Q: What surface of the target does the binder cover?

A: The target is an acyl carrier protein from Paenibacillus. The binder, a nanobody, covers a largely hydrophobic helical face, the glutamates at one end of it, and a neighbouring acidic loop.

Q: Here is the target sequence: MQISRLEQLQQLMVDKLKLQDVPELSPTMHLHDDLGIDSVMLLQLIVHIEEDLSLIVPEDELDPSIFVTVQSLIEFMNTLEPRTVHVSNS

And here is the starting nanobody: QVQLVESGGGLVQAGGSLRLSCAASGITLSYYANAWYRQDPGKQRALVARISRKGELTYDDSVKGRFTISRDNAKNTVHLQMNSLKPEDTAVYYCNANARIVGLNYWGQGTQVTVSS

This is the structural model for those sequences.
Amino acid sequence: MQISRLEQLQQLMVDKLKLQDVPELSPTMHLHDDLGIDSVMLLQLIVHIEEDLSLIVPEDELDPSIFVTVQSLIEFMNTLEPRTVHVSNS
Amino acid sequence: QVQLVESGGGLVQAGGSLRLSCAASGITLSYYANAWYRQDPGKQRALVARISRKGELTYDDSVKGRFTISRDNAKNTVHLQMNSLKPEDTAVYYCNANARIVGLNYWGQGTQVTVSS
């Protein structure tokens, strides 16, 4: 299935967060101020990005600016490695 | 409102066992790194055992092979099984839940473990 990161993110917010009336997302929306996503909800969203989209999210050393807007989060998601493991030393 | 509550501490003879439990409310523990720390009088808290969000285990060298950290997602608890206890294991043990990715860090109030010789 080939859907955009924006559509994937919207679906995760609808399905996994207890937010009422998640709007159609736009890149400029602020996660906290426009969507009401606090740190606990952000953690839930990150966990489901890993589990449901099969992406590897680092546990440490993330720049807080990643979590400001929908666009910054999508850009971060686009940097993540898939969970499919390749056994390679080179 | 987030709360971590430790239980299972107490007095035990050397060679004995204890099972510490940490029950969480207000958060889902499996979304965090969970850890047990110990504190000796006059010292800073020291890591005893940690289970990362992804399931990686870390143990202090002094407890390897004797202590086991585990997480029960259905009960939203984390445990420390303490076997072959020694007097030097005597300390206050603290439950910790940490998610550095979003700047969250929670502590319990601690449970005393005392191992008599």

How do they meet?

A: Residues are numbered sequentially along each chain, without an antibody numbering scheme. The binder's CDR1 lies against target Leu43, Gln44 and Val47, while Arg53 and Lys54 in its CDR2 pair with target Glu50. Its CDR3 covers target Ser39, Val40, Leu42, Leu43, Ile46 and Leu62. All structures and outcomes here come from computational prediction, with no assay behind them. Each mutant is made from the working design, the best so far, and compared with it.

Q: What is the verdict on Tyr31→Asp, Tyr32→Phe and Lys54→Arg together in the binder?

A: Beneficial, by prediction, and this mutant becomes the working design. In CDR1, Asp31 stays against target Leu43 and Val47 but gives up Gln44, while Phe32 keeps the tyrosine's contact with Leu43. In CDR2, Arg54 retains the lysine's salt bridge to target Glu50, adds one to Glu59 and hydrogen-bonds to the backbone of Val57. Arginine's broad guanidinium group suits several acceptors at once, although the gain belongs to the three mutations jointly.

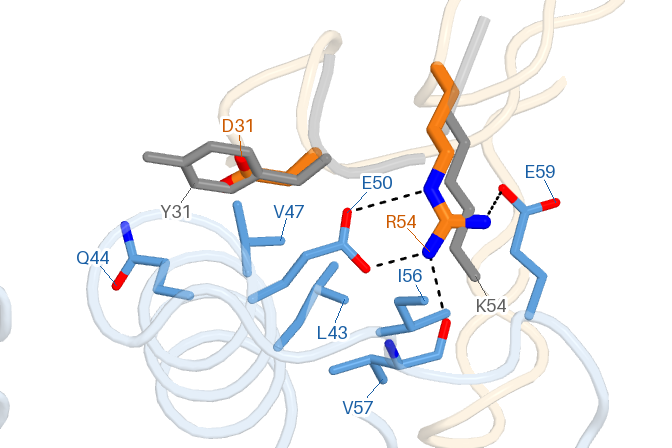
Lys54→Arg and Tyr31→Asp near target Leu43, Val47, Glu50, Val57 and Glu59, with old side chains gray, new ones orange and target residues blue. Throughout, dashed lines are the polar contacts of just the one model drawn; the text counts only contacts that most of the models share.

Q: Say we engineer Ala99→Gly into CDR3. Gain, loss, or no real change in binding?

A: A predicted loss. Alanine's methyl group rests on target Leu43, which glycine only grazes. Elsewhere, binder Ile27 leaves target Val40, Arg54 loses its hydrogen bond to target Val57, and binder Glu56 comes near the like-charged target Glu59. New salt bridges, from binder Arg53 to target Glu51 and binder Arg100 to target Glu50, do not compensate. The methyl may help seat the whole interface.

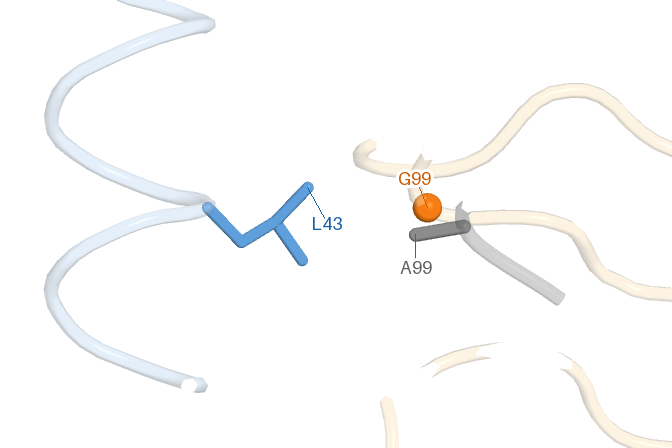
Ala99→Gly beside target Leu43.

Q: What does Arg54→Trp do to binding?

A: It impairs predicted binding. Tryptophan lies against target Glu50 and Glu59, but arginine's salt bridges to them are gone, as is the hydrogen bond to Val57. Bulk seems a poor substitute for positive charge between these carboxylates.

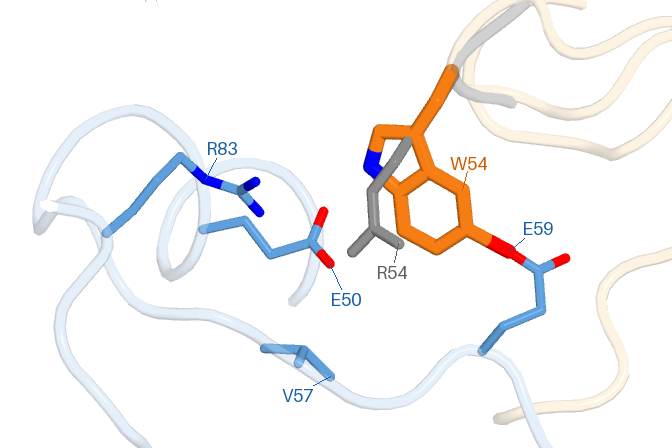
Arg54→Trp with target Glu50, Val57 and Glu59.

Q: Tighter or looser binding after Gly103→Ser?

A: Tighter, in the model, so Ser103 joins the working design. Glycine at this CDR3 position has no stable contact with the target, whereas serine hydrogen-bonds to target Glu61. Binder Arg100 also settles against target Asp60. A small hydrogen-bond donor suits the acidic loop, and replacing glycine may also steady CDR3.

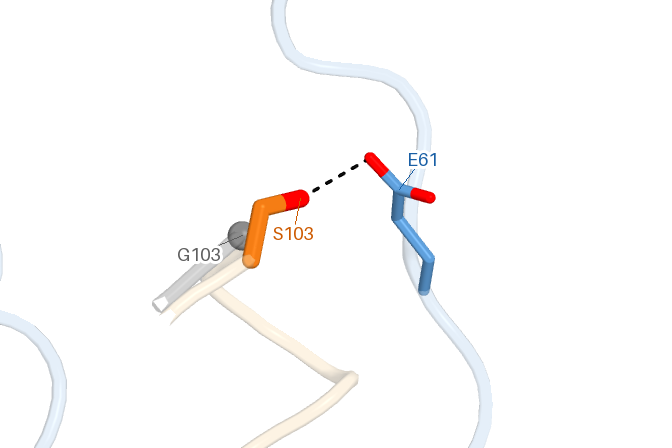
Gly103→Ser beside target Glu61.

Q: If Arg54→Asn is introduced, what happens to binding?

A: Predicted binding decreases. Asparagine offers a hydrogen bond to target Glu59, but both salt bridges and the bond to the Val57 backbone disappear. It is polar, yet probably too short and lacking the charge to span this site.

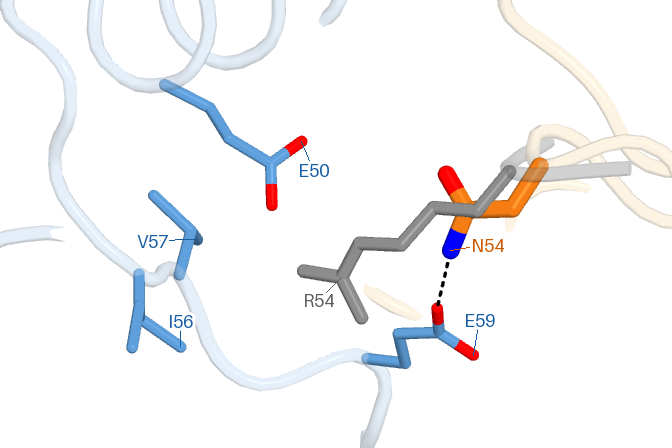
Arg54→Asn with target Glu50, Val57 and Glu59.

Q: Do Ile101→Leu and Leu104→Met together hurt or help?

A: They are predicted to hurt badly. In the working design, these CDR3 residues cover the helical face, Ile101 at target Leu43 and Ile46, and Leu104 at Ser39 and Val40. The mutant cannot be placed reliably on the target, so there are no new contacts to read. Both replacements remain hydrophobic, which suggests that shape matters, but neither can be blamed alone.

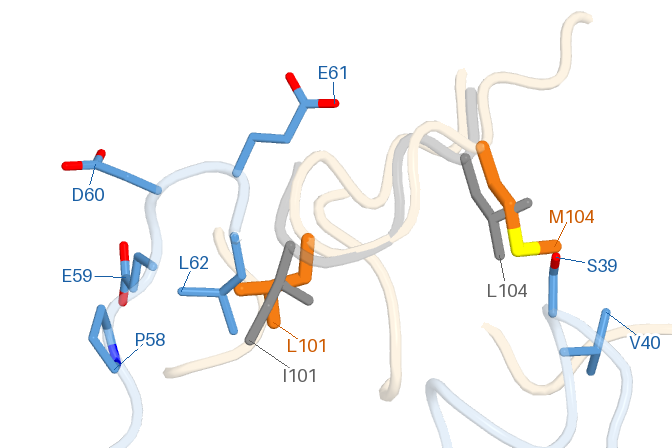
Ile101→Leu and Leu104→Met with target Ser39, Val40 and the loop from Pro58 to Leu62.

Q: What is the verdict on Leu104→Val?

A: Strongly detrimental, by prediction. Leucine reaches target Ser39 and Val40, while the shorter valine only brushes Ser39. Binder Ile101 picks up target Phe67, without rescuing the result. Position 104 appears to need leucine's reach, though valine's branching close to the backbone may also disturb the loop.

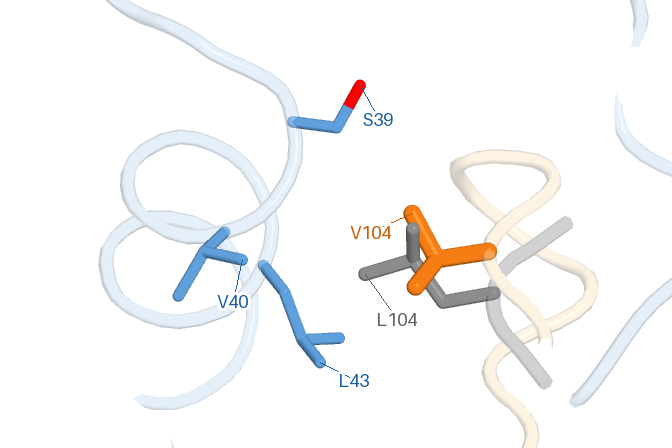
Leu104→Val near target Ser39, Val40 and Leu43.

Q: Say we combine Arg53→Ser, Arg100→Leu and Ser103→Tyr. Gain, loss, or no real change?

A: A large predicted loss. Beforehand, binder Arg53 lies along target Val47 and pairs with Glu50, Arg100 pairs with target Asp60, and Ser103 hydrogen-bonds to target Glu61. Afterwards, the model finds no convincing binding position. Stripping positive charges from a binder facing an acidic surface is a plausible cause, as is crowding by the tyrosine, and their effects cannot be separated.

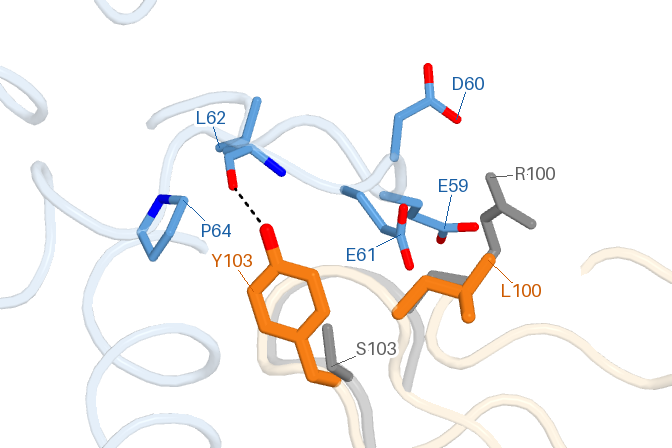
Ser103→Tyr and Arg100→Leu near target Glu59, Asp60, Glu61 and Leu62.

Q: What do Arg100→Lys and Val102→Ile do to binding?

A: They enhance predicted binding, and both enter the working design. Lys100 preserves the salt bridge to target Asp60. Ile102 keeps valine's contacts with target Leu42 and Leu43 and extends to Phe67. Nearby, binder Ile101 gains a backbone-to-backbone hydrogen bond with target Leu62, and binder Leu104 shifts from target Val40 to Leu43. The extra carbon at 102 may fill the hydrophobic patch better, but neither mutation is seen on its own.

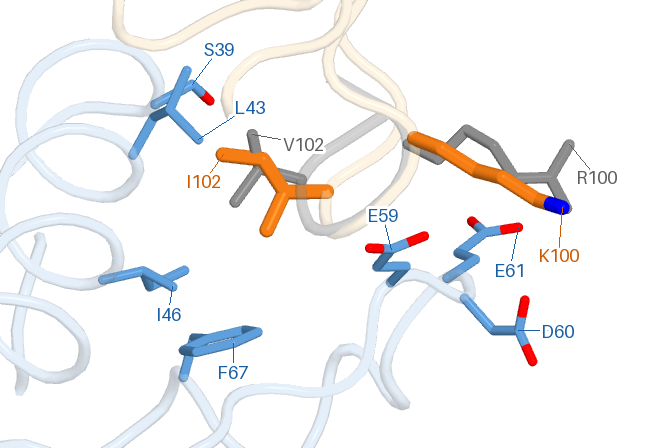
Val102→Ile and Arg100→Lys with target Leu43, Ile46, Asp60 and Phe67.

Q: Tighter or looser after Arg54→Gly?

A: Looser, by prediction. With no side chain, position 54 loses its hold on target Glu50, Val57 and Glu59 and makes no lasting contact. Large, polar and minimal replacements have now all fallen short of arginine, which points to its combination of charge and reach.

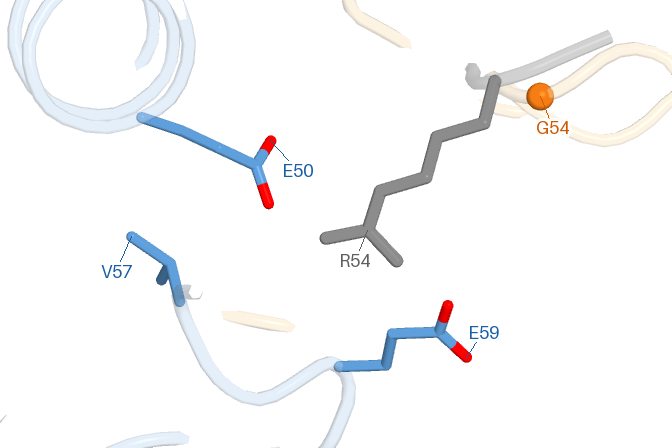
Arg54→Gly with target Glu50, Val57 and Glu59.

Q: If Asn98→Ser, Lys100→Pro and Ile101→Pro go in together, what happens to binding?

A: Predicted binding drops sharply. Position 98 has no steady target contact either way. Pro100 loses the salt bridge to target Asp60 and merely skims the acidic loop. Pro101 keeps target Glu59 and Leu62, including the backbone hydrogen bond, but loses Leu43 and Ile46. The missing charge may matter, and consecutive prolines could also constrain CDR3 awkwardly.

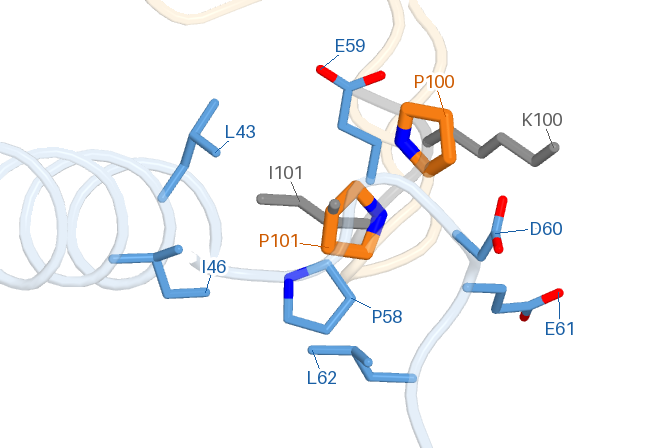
Ile101→Pro and Lys100→Pro with target Leu43, Ile46, Asp60 and Leu62.

Q: Does Ile101→Val hurt or help?

A: Neither: predicted binding is about the same, and the working design keeps isoleucine. Valine loses target Leu43 and Ile46 but retains Glu59, Leu62 and the backbone hydrogen bond. Those helix contacts therefore seem dispensable at this position, and their loss alone is unlikely to explain the proline mutant.

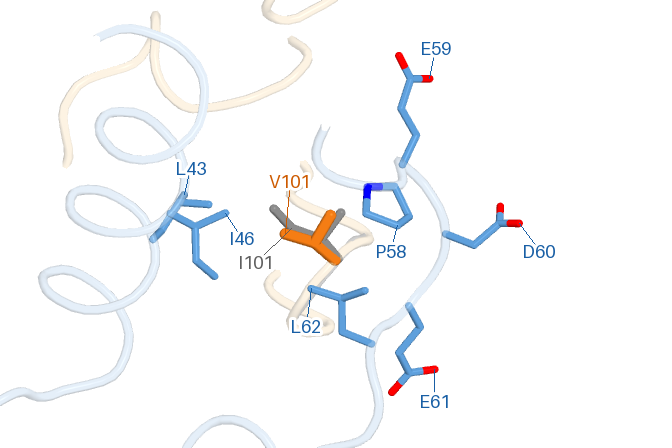
Ile101→Val with target Leu43, Ile46, Glu59 and Leu62.

Q: What is the verdict on Asp31→Pro with Arg53→Gly?

A: Strongly detrimental in the prediction, which yields no trustworthy complex. Binder Asp31 normally meets target Leu43 and Val47, and Arg53 meets Val47 and forms a salt bridge with Glu50. Glycine cannot supply that charge, and proline may distort CDR1. Both mutants lacking Arg53 fare very poorly, but each carries other mutations too.

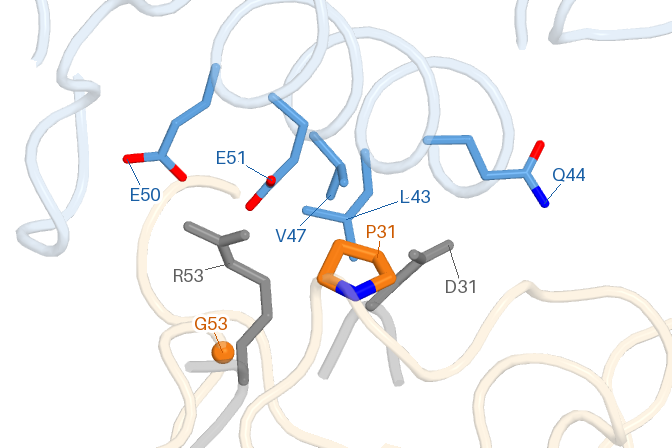
Asp31→Pro and Arg53→Gly near target Leu43, Val47 and Glu50.

Q: Say we engineer Gly26→Asp into CDR1. Gain, loss, or no real change?

A: No real change is predicted, and the mutation is not kept. Glycine and aspartate alike make only glancing contact with target Val40. The position is probably too peripheral for an added negative charge to matter.

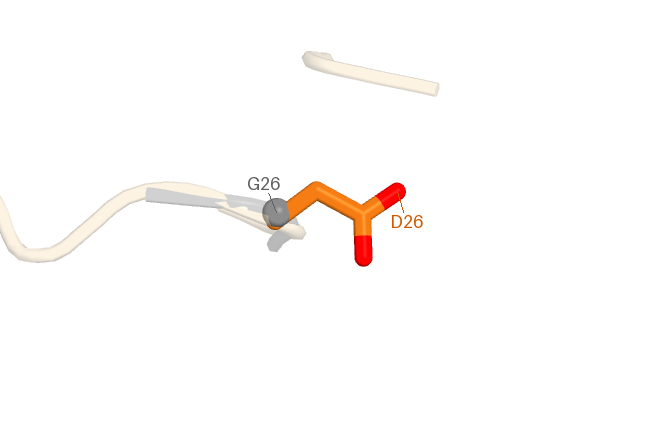
Gly26→Asp, with no target residue close enough to be drawn.

Q: What does Phe32→Gly do to binding?

A: It impairs modelled binding. The phenyl ring sits against target Leu43, and glycine leaves nothing in its place. Binder Ile27 also loses target Val40, Lys100 fits less closely against target Asp60, and Ile101 loses target Leu43. The ring seems to support neighbouring binder residues as well as covering the leucine.

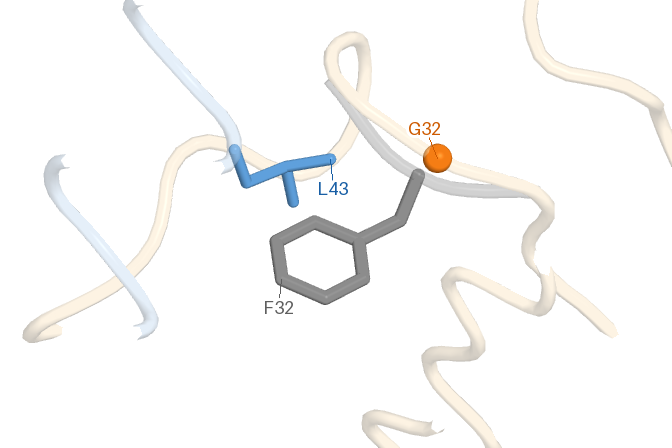
Phe32→Gly beside target Leu43.

Q: Tighter or looser after Asp31→Phe?

A: Looser, by prediction. Phenylalanine keeps aspartate's contacts with target Leu43 and Val47 and adds Gln44, much like the starting tyrosine. The contacts do not explain the decline, and they show that touching more of the target need not improve a design.

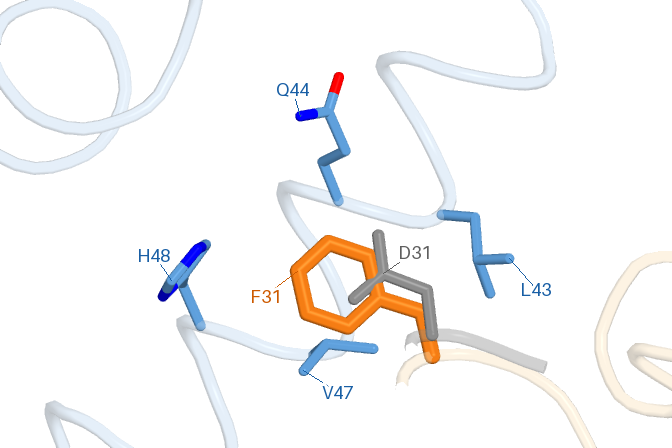
Asp31→Phe with target Leu43, Gln44, Val47 and His48.

Q: If Gly26→Ala, Arg54→Ser and Ala99→Pro are introduced, what happens to binding?

A: Predicted binding falls steeply, with no dependable placement of the binder. Position 26 is only at the fringe, near target Val40. Serine cannot reproduce Arg54's salt bridges to target Glu50 and Glu59, and proline restricts the backbone where Ala99 meets target Leu43. The single mutants make 54 and 99 the likelier culprits, though that remains an inference.

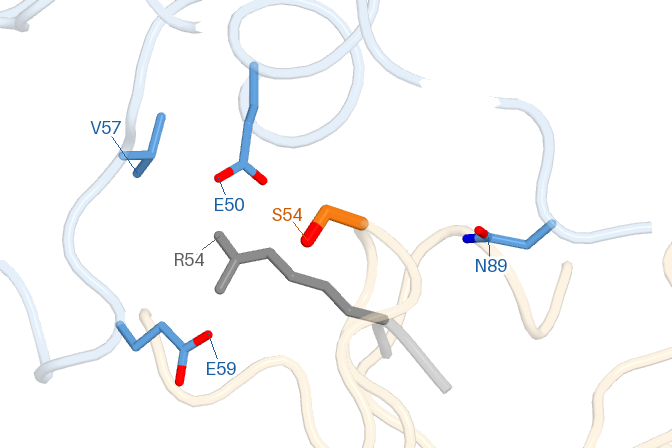
Arg54→Ser with target Glu50, Val57 and Glu59.

Q: Do Asp31→Tyr, Ala99→Met and Leu104→Phe hurt or help?

A: They are expected to hurt greatly, and the model cannot settle on a bound arrangement. All three original residues touch target Leu43, with Asp31 also reaching Val47 and Leu104 reaching Ser39. Every replacement is larger, so together they may overcrowd that part of the helix.

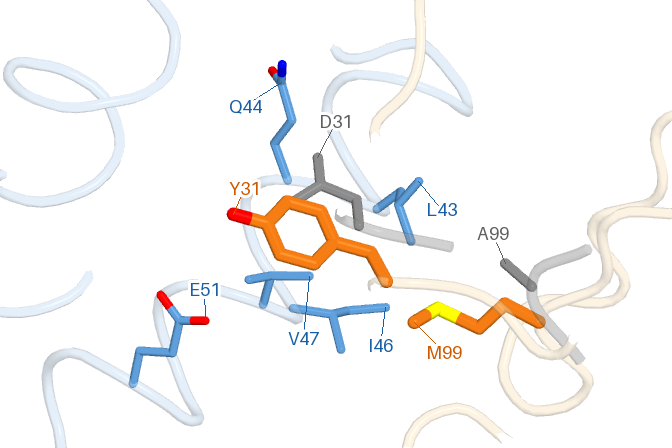
Asp31→Tyr and Ala99→Met near target Leu43, Gln44, Ile46 and Val47.

Q: What is the verdict on Arg54→Asn, Ala99→Tyr and Ile101→Leu?

A: Strongly detrimental, as computed, and no credible complex emerges. Asn54 is already unfavorable alone, lacking arginine's salt bridges. Tyrosine puts a large ring where alanine fits against target Leu43, and leucine changes the branching where Ile101 lies between the target's helix and acidic loop. Either could add to the damage, but their shares are unknown.

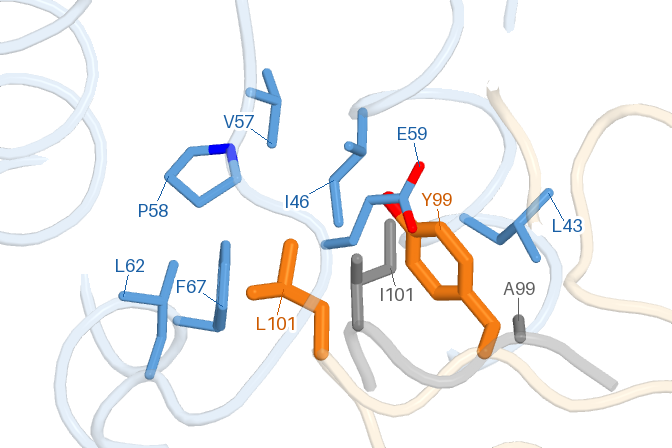
Ile101→Leu and Ala99→Tyr with target Leu43, Ile46, Glu59, Leu62 and Phe67.

Q: Which design comes out best overall?

A: The working design carrying Tyr31→Asp, Tyr32→Phe, Lys54→Arg, Arg100→Lys, Val102→Ile and Gly103→Ser. It is predicted to bind far better than the start, with a confidently modelled interface.

Its sequence is: QVQLVESGGGLVQAGGSLRLSCAASGITLSDFANAWYRQDPGKQRALVARISRRGELTYDDSVKGRFTISRDNAKNTVHLQMNSLKPEDTAVYYCNANAKIISLNYWGQGTQVTVSS

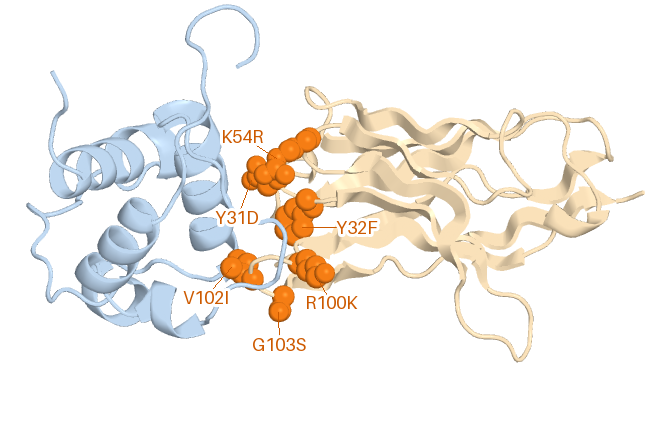
The whole final complex, with the target pale blue, the binder pale orange and the side chains that differ from the start as orange spheres.

Q: What does this target want from a binder?

A: The predictions favor a close hydrophobic fit around target Leu43, with positive charges and hydrogen-bond donors facing the acidic residues beside it. On the helical face, that means an aromatic ring at binder position 32, alanine at 99 and leucine at 104. Isoleucine at 102, which reaches target Phe67, belongs to a favorable pair of mutations. Position 101 accepts isoleucine or valine, both forming a backbone hydrogen bond with target Leu62, and position 31 does better with aspartate than phenylalanine.

On the acidic side, the clearest preferences are for arginine at binder position 54, spanning target Glu50 and Glu59, and serine at 103 for target Glu61. Arg53 facing target Glu50 and a basic residue at 100 facing target Asp60 also look worth keeping, although they are only removed alongside other mutations.

The predictions argue against an uncharged residue at 54, glycine at 32 or 99, and valine at 104. With less certainty about the individual causes, they also disfavor prolines in the contacting loops and several enlarged side chains around target Leu43.